Q: What is the target, and where does the binder sit?

A: It is bL9, a protein of the bacterial large ribosomal subunit. The binder, a nanobody, covers a charged loop and neighboring strand and helix residues. All structures and outcomes here are computer predictions, not measurements.

Q: The target sequence is: MKVILQEPVDRLGNVGDLVSVANGYARNYLIPTGLAIEANEGNVKYQKHHQRVLEKKRLRLQAKGEELKARIESISLDFERKVGEKGKLFGSVTNKDIADALLEKGIEVDRRKIDVPEPIKAVGSYVAVVAIQPGIAAEITVQVAGDQESQALLAEQEAAESESVPVEEAVAEVEDESPAEAVDEQEL

The starting nanobody is: QVQLVESGGGLVQAGGSLRLSCAASGSTIRDNTNGWYRQAPGKQRELVATIIAGDYTYYADSVKGRFTISRDNAKNTVYLQMNSLKPEDTAVYYCRHSDNDGDDNVYYWGQGTQVTVSS

The two are predicted to dock like this:
Amino acid sequence: MKVILQEPVDRLGNVGDLVSVANGYARNYLIPTGLAIEANEGNVKYQKHHQRVLEKKRLRLQAKGEELKARIESISLDFERKVGEKGKLFGSVTNKDIADALLEKGIEVDRRKIDVPEPIKAVGSYVAVVAIQPGIAAEITVQVAGDQESQALLAEQEAAESESVPVEEAVAEVEDESPAEAVDEQEL
Amino acid sequence: QVQLVESGGGLVQAGGSLRLSCAASGSTIRDNTNGWYRQAPGKQRELVATIIAGDYTYYADSVKGRFTISRDNAKNTVYLQMNSLKPEDTAVYYCRHSDNDGDDNVYYWGQGTQVTVSS
Repeated sequence: MKVILQEPVDRLGNVGDLVSVANGYARNYLIPTGLAIEANEGNVKYQKHHQRVLEKKRLRLQAKGEELKARIESISLDFERKVGEKGKLFGSVTNKDIADALLEKGIEVDRRKIDVPEPIKAVGSYVAVVAIQPGIAAEITVQVAGDQESQALLAEQEAAESESVPVEEAVAEVEDESPAEAVDEQEL
Repeated sequence: QVQLVESGGGLVQAGGSLRLSCAASGSTIRDNTNGWYRQAPGKQRELVATIIAGDYTYYADSVKGRFTISRDNAKNTVYLQMNSLKPEDTAVYYCRHSDNDGDDNVYYWGQGTQVTVSS
């Protein structure tokens, strides 16, 4: 007897497979337990049609997911925060903050579907990941800057650092080695 | 306290496979965020794969289709199956765990496990 599997069956096959089995095995076990249906022309045709409908639905959902991905990836989120020395935040930008910012732009995402690979605890540019659906995720740019009061304080710090040591290019050089005087840039 | 213990690293030839494990204690991995990161010498640590609430997964483009992240909630363990390994995959691999319940993202890291892929 030929049957169409409705479930994976060890040593027999996977969902949708057409297999030949002993009549007793089919009639006393596979069919009554819902593991298979009898393979007649109607059942085979129905299964193929159902798979085509599901495939079309899957492709449509994938296209919608890719459209949403493109929308999210075109967005740059801008946060202004109070900052202290060297642009460190008095807190962080979290996945909750990102979810709230996306909602303000008309995109509702559960914050648990947002991952922030690097903790956002200082001014700068970061990337967050938004899970849209299985196999589709978006990367969104997150920009963090100091608020107006903090920008004034950073400008005062930058001016003081420029008086003692040029900081802009020296910051890149300091990561390899100190400036010639080995001045601690944190003493300002 | 939360501890993450990575295992499964080693030396493998290009085209080979490895499976990394990250056993967590002091926090549950179910419904939380877990990830694998890697750091090659002289490079910044980069995201490799993440598994988040609802078992949704995300992969770096460089590993998509070759690597699979998964977790076993009963064993409180996260896995990274690495297939078709390339010399470019050589790095120290770190497990990350984040508890989603707080307002601050608290990140926990393992000690790292070395993966070396030879030509």

Numbering sequentially along each chain, with no antibody scheme, what holds them together?

A: Binder T50 hydrogen-bonds to target D115, and binder R96 forms a salt bridge with it. The nanobody's framework residues Y37 and L47 rest on target P117, while its CDR2 loop covers target R112, K113, V129 and A131.

Q: The first design makes the change D104F in CDR3, where the aspartate only grazes target S92 and T94. How does it fare?

A: It ranks worse than the start. Phenylalanine also just grazes them, and binder L47 loses contact with target P117. The ring seems to offer nothing in return for the lost charge.

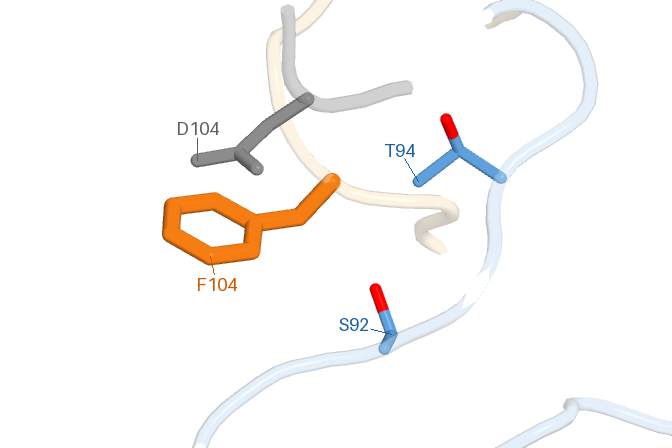
D104F beside target S92 and T94, with the old side chain gray, the new one orange and target residues blue. Dashes in these pictures mark polar contacts in a single prediction; a bond that most other predictions lack is treated as absent in the text.

Q: What about G102V, at a CDR3 glycine that brushes target R111?

A: Predicted binding is reduced. Valine makes the same faint contact, so the contacts don't explain it. The loop may need glycine's flexibility.

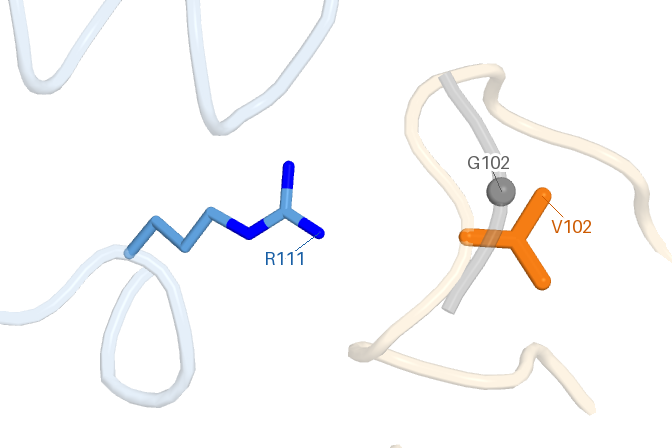
G102V beside target R111.

Q: Next is A53L/N105E. In CDR2, A53 lies against target R112, and in CDR3, N105 lightly touches target T94 and N95.

A: This scores far below the start, with no reliable binding pose. This design alone cannot say which change is responsible.

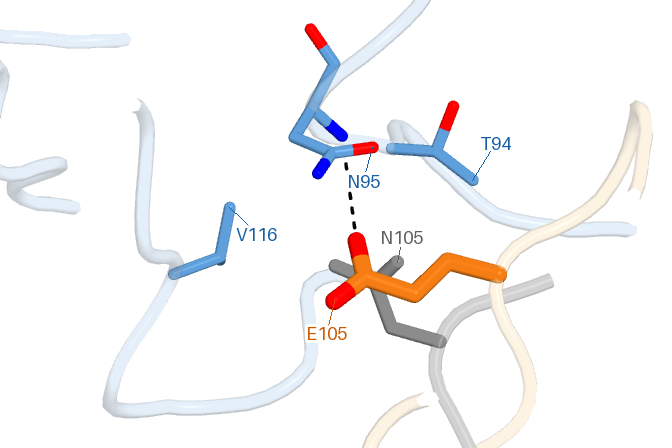
N105E with target T94, N95 and V116.

Q: And N100E, where the CDR3 asparagine has only slight contact with target N95, R111 and R112?

A: The change is computed to be favorable, and this design becomes the parent sequence for what follows. E100 hydrogen-bonds to target N95, packs against R112 and bonds to R111 through its own backbone. Binder D104 settles onto target T94, although binder R96 loses a hydrogen bond to the target's V116 backbone. A longer, acidic side chain probably suits this arginine-rich patch.

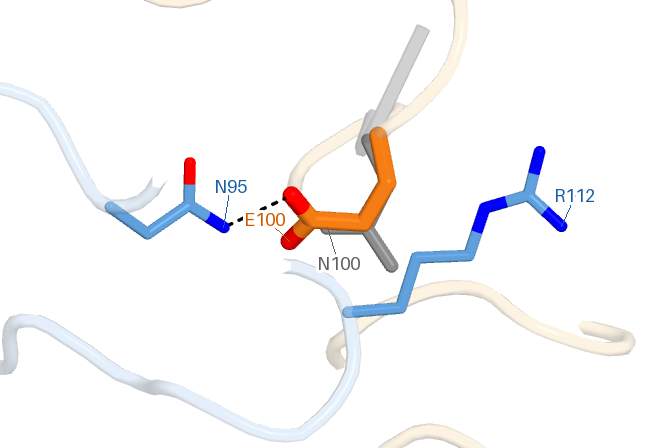
N100E with target N95 and R112.

Q: What does A53W do to the alanine resting on target R112?

A: Predicted binding is essentially unchanged, so the parent sequence stays. Tryptophan reaches target D10, R112 and K113, and binder R96 gains bonds to the target backbone. But binder E100 loses its hold on target R111 and R112, and binder D101 its salt bridge to R112. Gains and losses plausibly cancel.

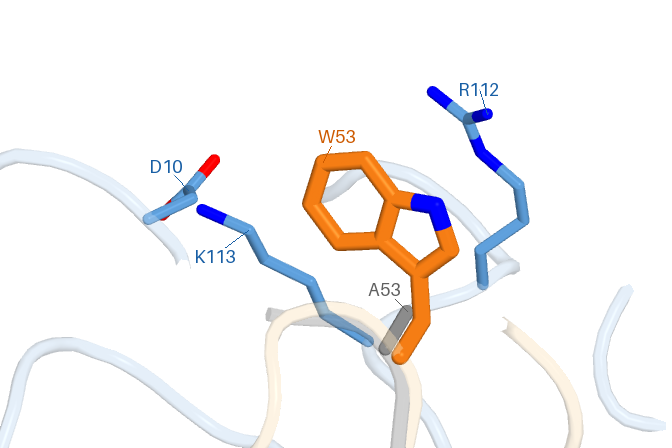
A53W with target D10, R112 and K113.

Q: D104 now packs against target T94. What happens with D104Y?

A: It ranks far worse than the parent sequence. Tyrosine merely skims target S92 and T94. Despite new contacts elsewhere, binder E100 and D101 lose their links to the target arginines, which suggests that the ring unsettles CDR3.

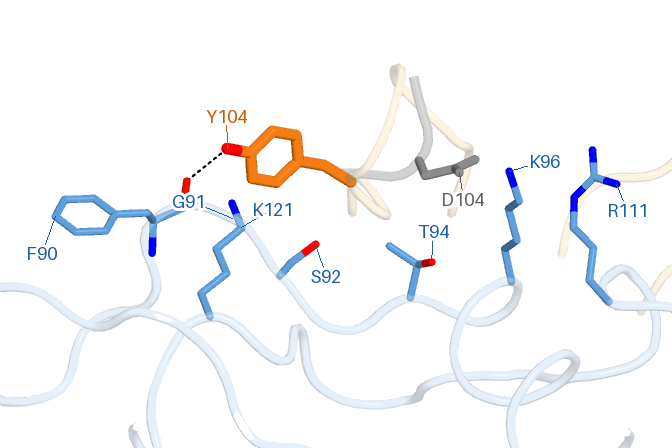
D104Y amid target F90, G91, S92, T94, K96, R111 and K121.

Q: And D104N, putting an amide at that same T94 contact?

A: It is predicted to bind worse. Asparagine hardly touches T94, and the same arginine links disappear, though binder D103 gains a salt bridge to target R111. Every replacement here removes a negative charge, so charge probably matters as well as size near target K96 and R111.

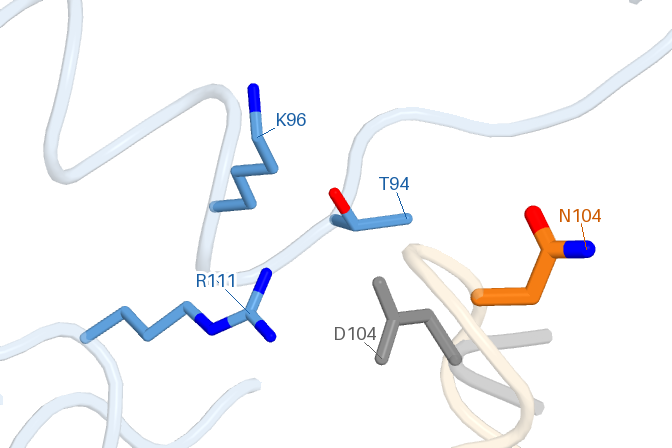
D104N with target T94, K96 and R111.

Q: What about I52S/A53P in CDR2? I52 packs against target K113 and A131, and A53 against target R112.

A: Predicted binding is sharply reduced, and no dependable pose emerges. Serine gives up a hydrophobic surface and proline constrains the backbone; either could be the cause.

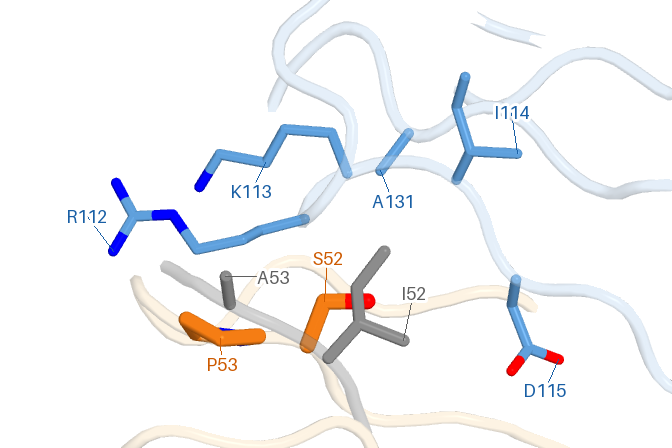
I52S/A53P with target R112, K113, I114, D115 and A131.

Q: In the parent sequence, N105 lies against target S92 and hydrogen-bonds to it. How does N105S do?

A: It scores below the parent sequence. Serine bonds to target N95 instead. Binder R96 and G102 gain hydrogen bonds, while binder Y107 loses its bond to the target's V116 backbone. These mixed shifts leave the reason unclear.

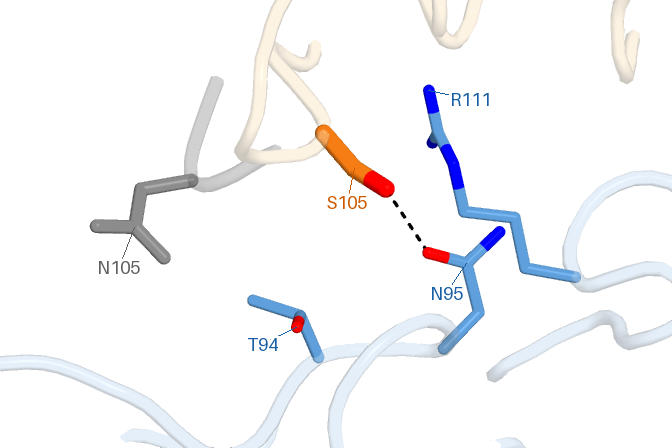
N105S with target T94, N95 and R111, the old binder laid onto the new pose.

Q: Next is T33D/Y58F. T33, in CDR1, grazes target D115. Y58, in CDR2, hydrogen-bonds to D115 and packs against it and target V129.

A: The pair is computed to be strongly unfavorable, with no trustworthy pose. One change puts an acid near D115 and the other removes a hydroxyl that bonds to it. Both could hurt, but their effects cannot be separated.

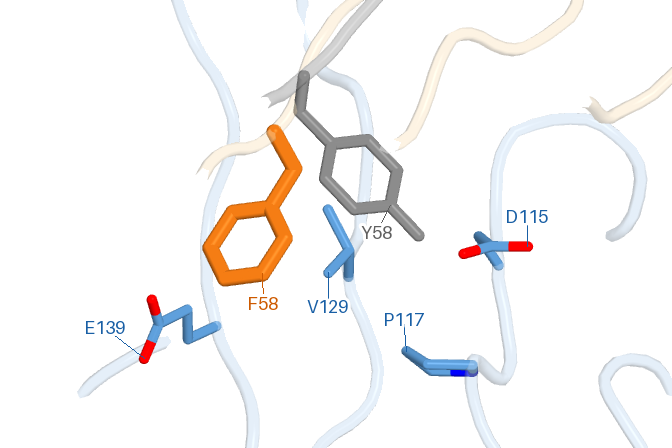
Y58F with target D115, P117, V129 and E139.

Q: And Y56K? This CDR2 tyrosine hydrogen-bonds to target D10 and also touches target K113, A131, Q133 and P134.

A: It ranks far worse, without a credible pose. Lysine might bring an unwelcome positive charge close to target K113.

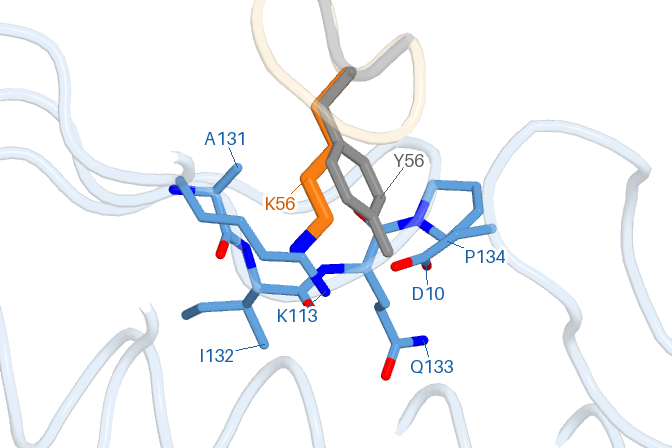
Y56K, laid onto the earlier design's pose, with target D10, K113, A131, I132, Q133 and P134.

Q: What does N105E do alone, replacing the asparagine bonded to target S92?

A: It is predicted to bind far worse, with no settled pose. It may therefore have been enough to spoil A53L/N105E, though that design had a different parent sequence. Since serine also ranks worse, asparagine's length and neutral amide seem to fit this spot.

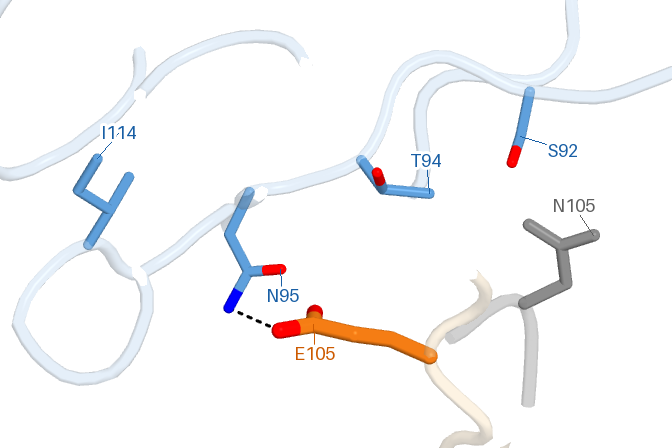
N105E with target S92, T94, N95 and I114.

Q: What about A53F/Y56T? A53 touches target R112, while Y56 spreads over target D10, K113, A131, Q133 and P134.

A: Predicted binding is improved, and this becomes the parent sequence, keeping E100. F53 packs against target R112 and K113, and T56 against A131. Binder T33 and I52 gain contact with target D115, and I52 with V129, although binder E100 and D101 lose their arginine links. Perhaps the new ring covers the hydrocarbon stems of the basic side chains while the smaller threonine lets CDR2 sit closer. Neither change can be credited alone.

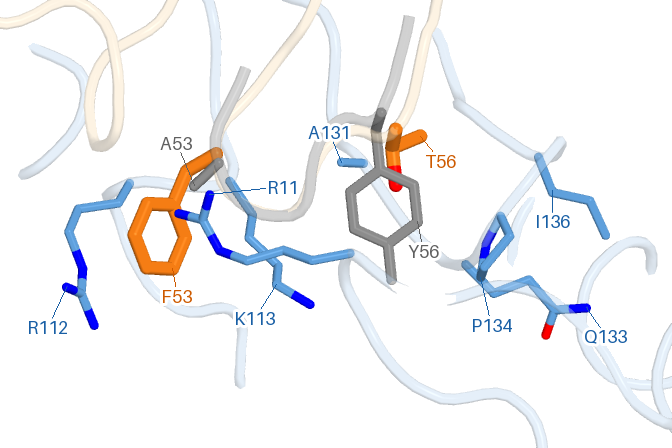
A53F/Y56T with target R11, R112, K113, A131, Q133, P134 and I136.

Q: Then comes T56N, at the threonine lying on target A131.

A: It ranks about level with the parent sequence and is not kept. Asparagine also lies on A131, while binder R96 slips off target P117. Either small, neutral polar residue appears adequate.

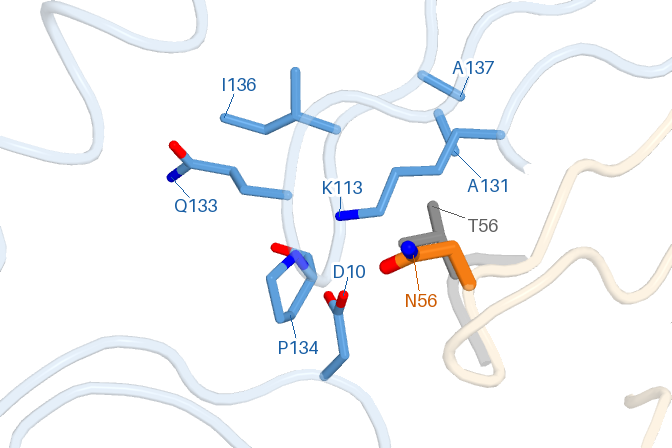
T56N with target D10, K113, A131, Q133, P134, I136 and A137.

Q: And R30S, at a CDR1 arginine with no steady target contact?

A: It scores above the parent sequence and is carried forward. The backbone of S30 hydrogen-bonds to target R11. Because that bond doesn't use the serine side chain, the likely benefit is the removal of a bulky positive group, letting CDR1 approach the target arginine.

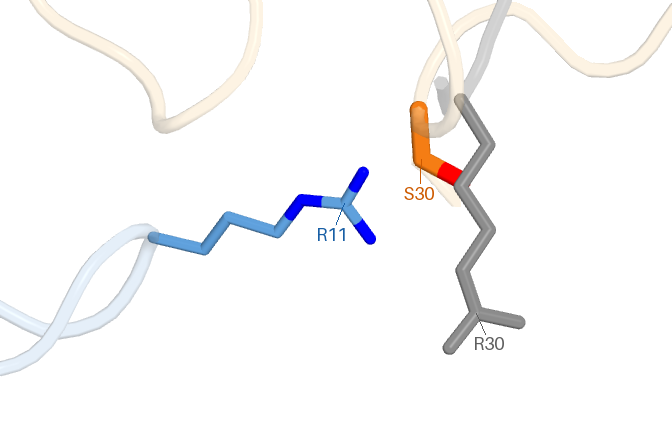
R30S beside target R11.

Q: F53 now packs against target R11, R112 and K113. What does F53W do?

A: Predicted binding is about unchanged, and phenylalanine stays. Tryptophan keeps R112 and K113 but not R11, so the larger ring apparently adds nothing useful.

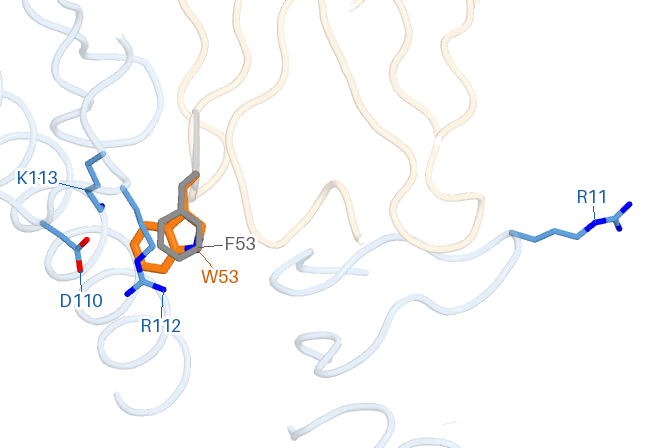
F53W with target R11, D110, R112 and K113.

Q: What about T50H, at the CDR2 threonine that touches and hydrogen-bonds to target D115?

A: The change is computed to be strongly unfavorable. Histidine keeps both contacts and adds target P117, while binder G102 loses its backbone bond to target R111. The contacts hardly explain so large a drop, though the ring may crowd the center of the interface.

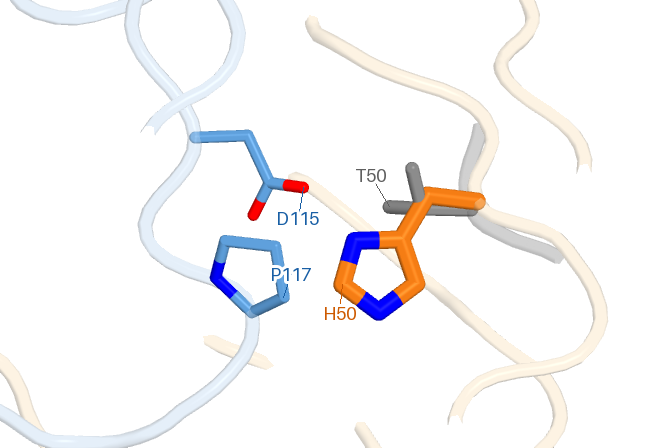
T50H with target D115 and P117.

Q: Which design is best overall?

A: The one carrying R30S/A53F/Y56T/N100E. It ranks far better than the start, and its interface is predicted with confidence. Its sequence is: QVQLVESGGGLVQAGGSLRLSCAASGSTISDNTNGWYRQAPGKQRELVATIIFGDTTYYADSVKGRFTISRDNAKNTVYLQMNSLKPEDTAVYYCRHSDEDGDDNVYYWGQGTQVTVSS

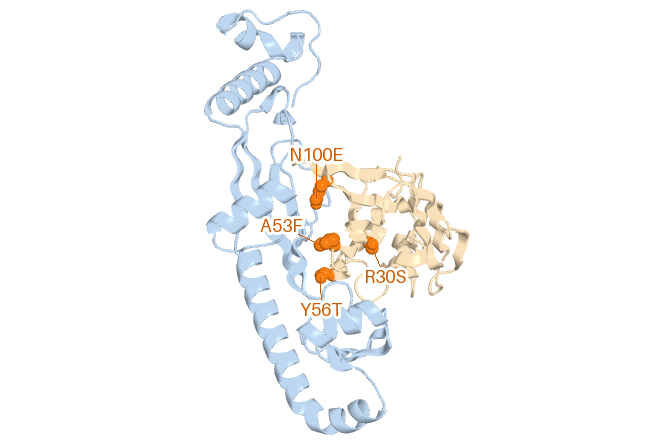
The whole final complex, target pale blue and binder pale orange, with side chains that differ from the start as orange spheres.

Q: So what does this target want from a binder?

A: The predictions favor a close fit around target D115 and P117. In the final design, binder T50 and R96 supply a hydroxyl and a positive charge for D115, and Y37 and L47 cover P117. Binder I52 gives target V129 and A131 a hydrophobic partner, and Y58 bonds to target E139. The models also favor an aromatic ring at binder position 53 together with a small, neutral polar residue at 56.

Around the target's basic residues, they favor acidic or small side chains on the binder. E100 forms a salt bridge with target R111, D104 outranks its neutral replacements, and S30 lies by target R11, which pairs with binder D31. The rest of CDR3 does best with glycine at 102 and asparagine at 105.

They disfavor arginine at binder position 30, lysine at 56, histidine at 50, rings at 104 and the pairs I52S/A53P and T33D/Y58F. Added acid needs the right location, since glutamate improves predicted binding at 100 and sharply reduces it at 105.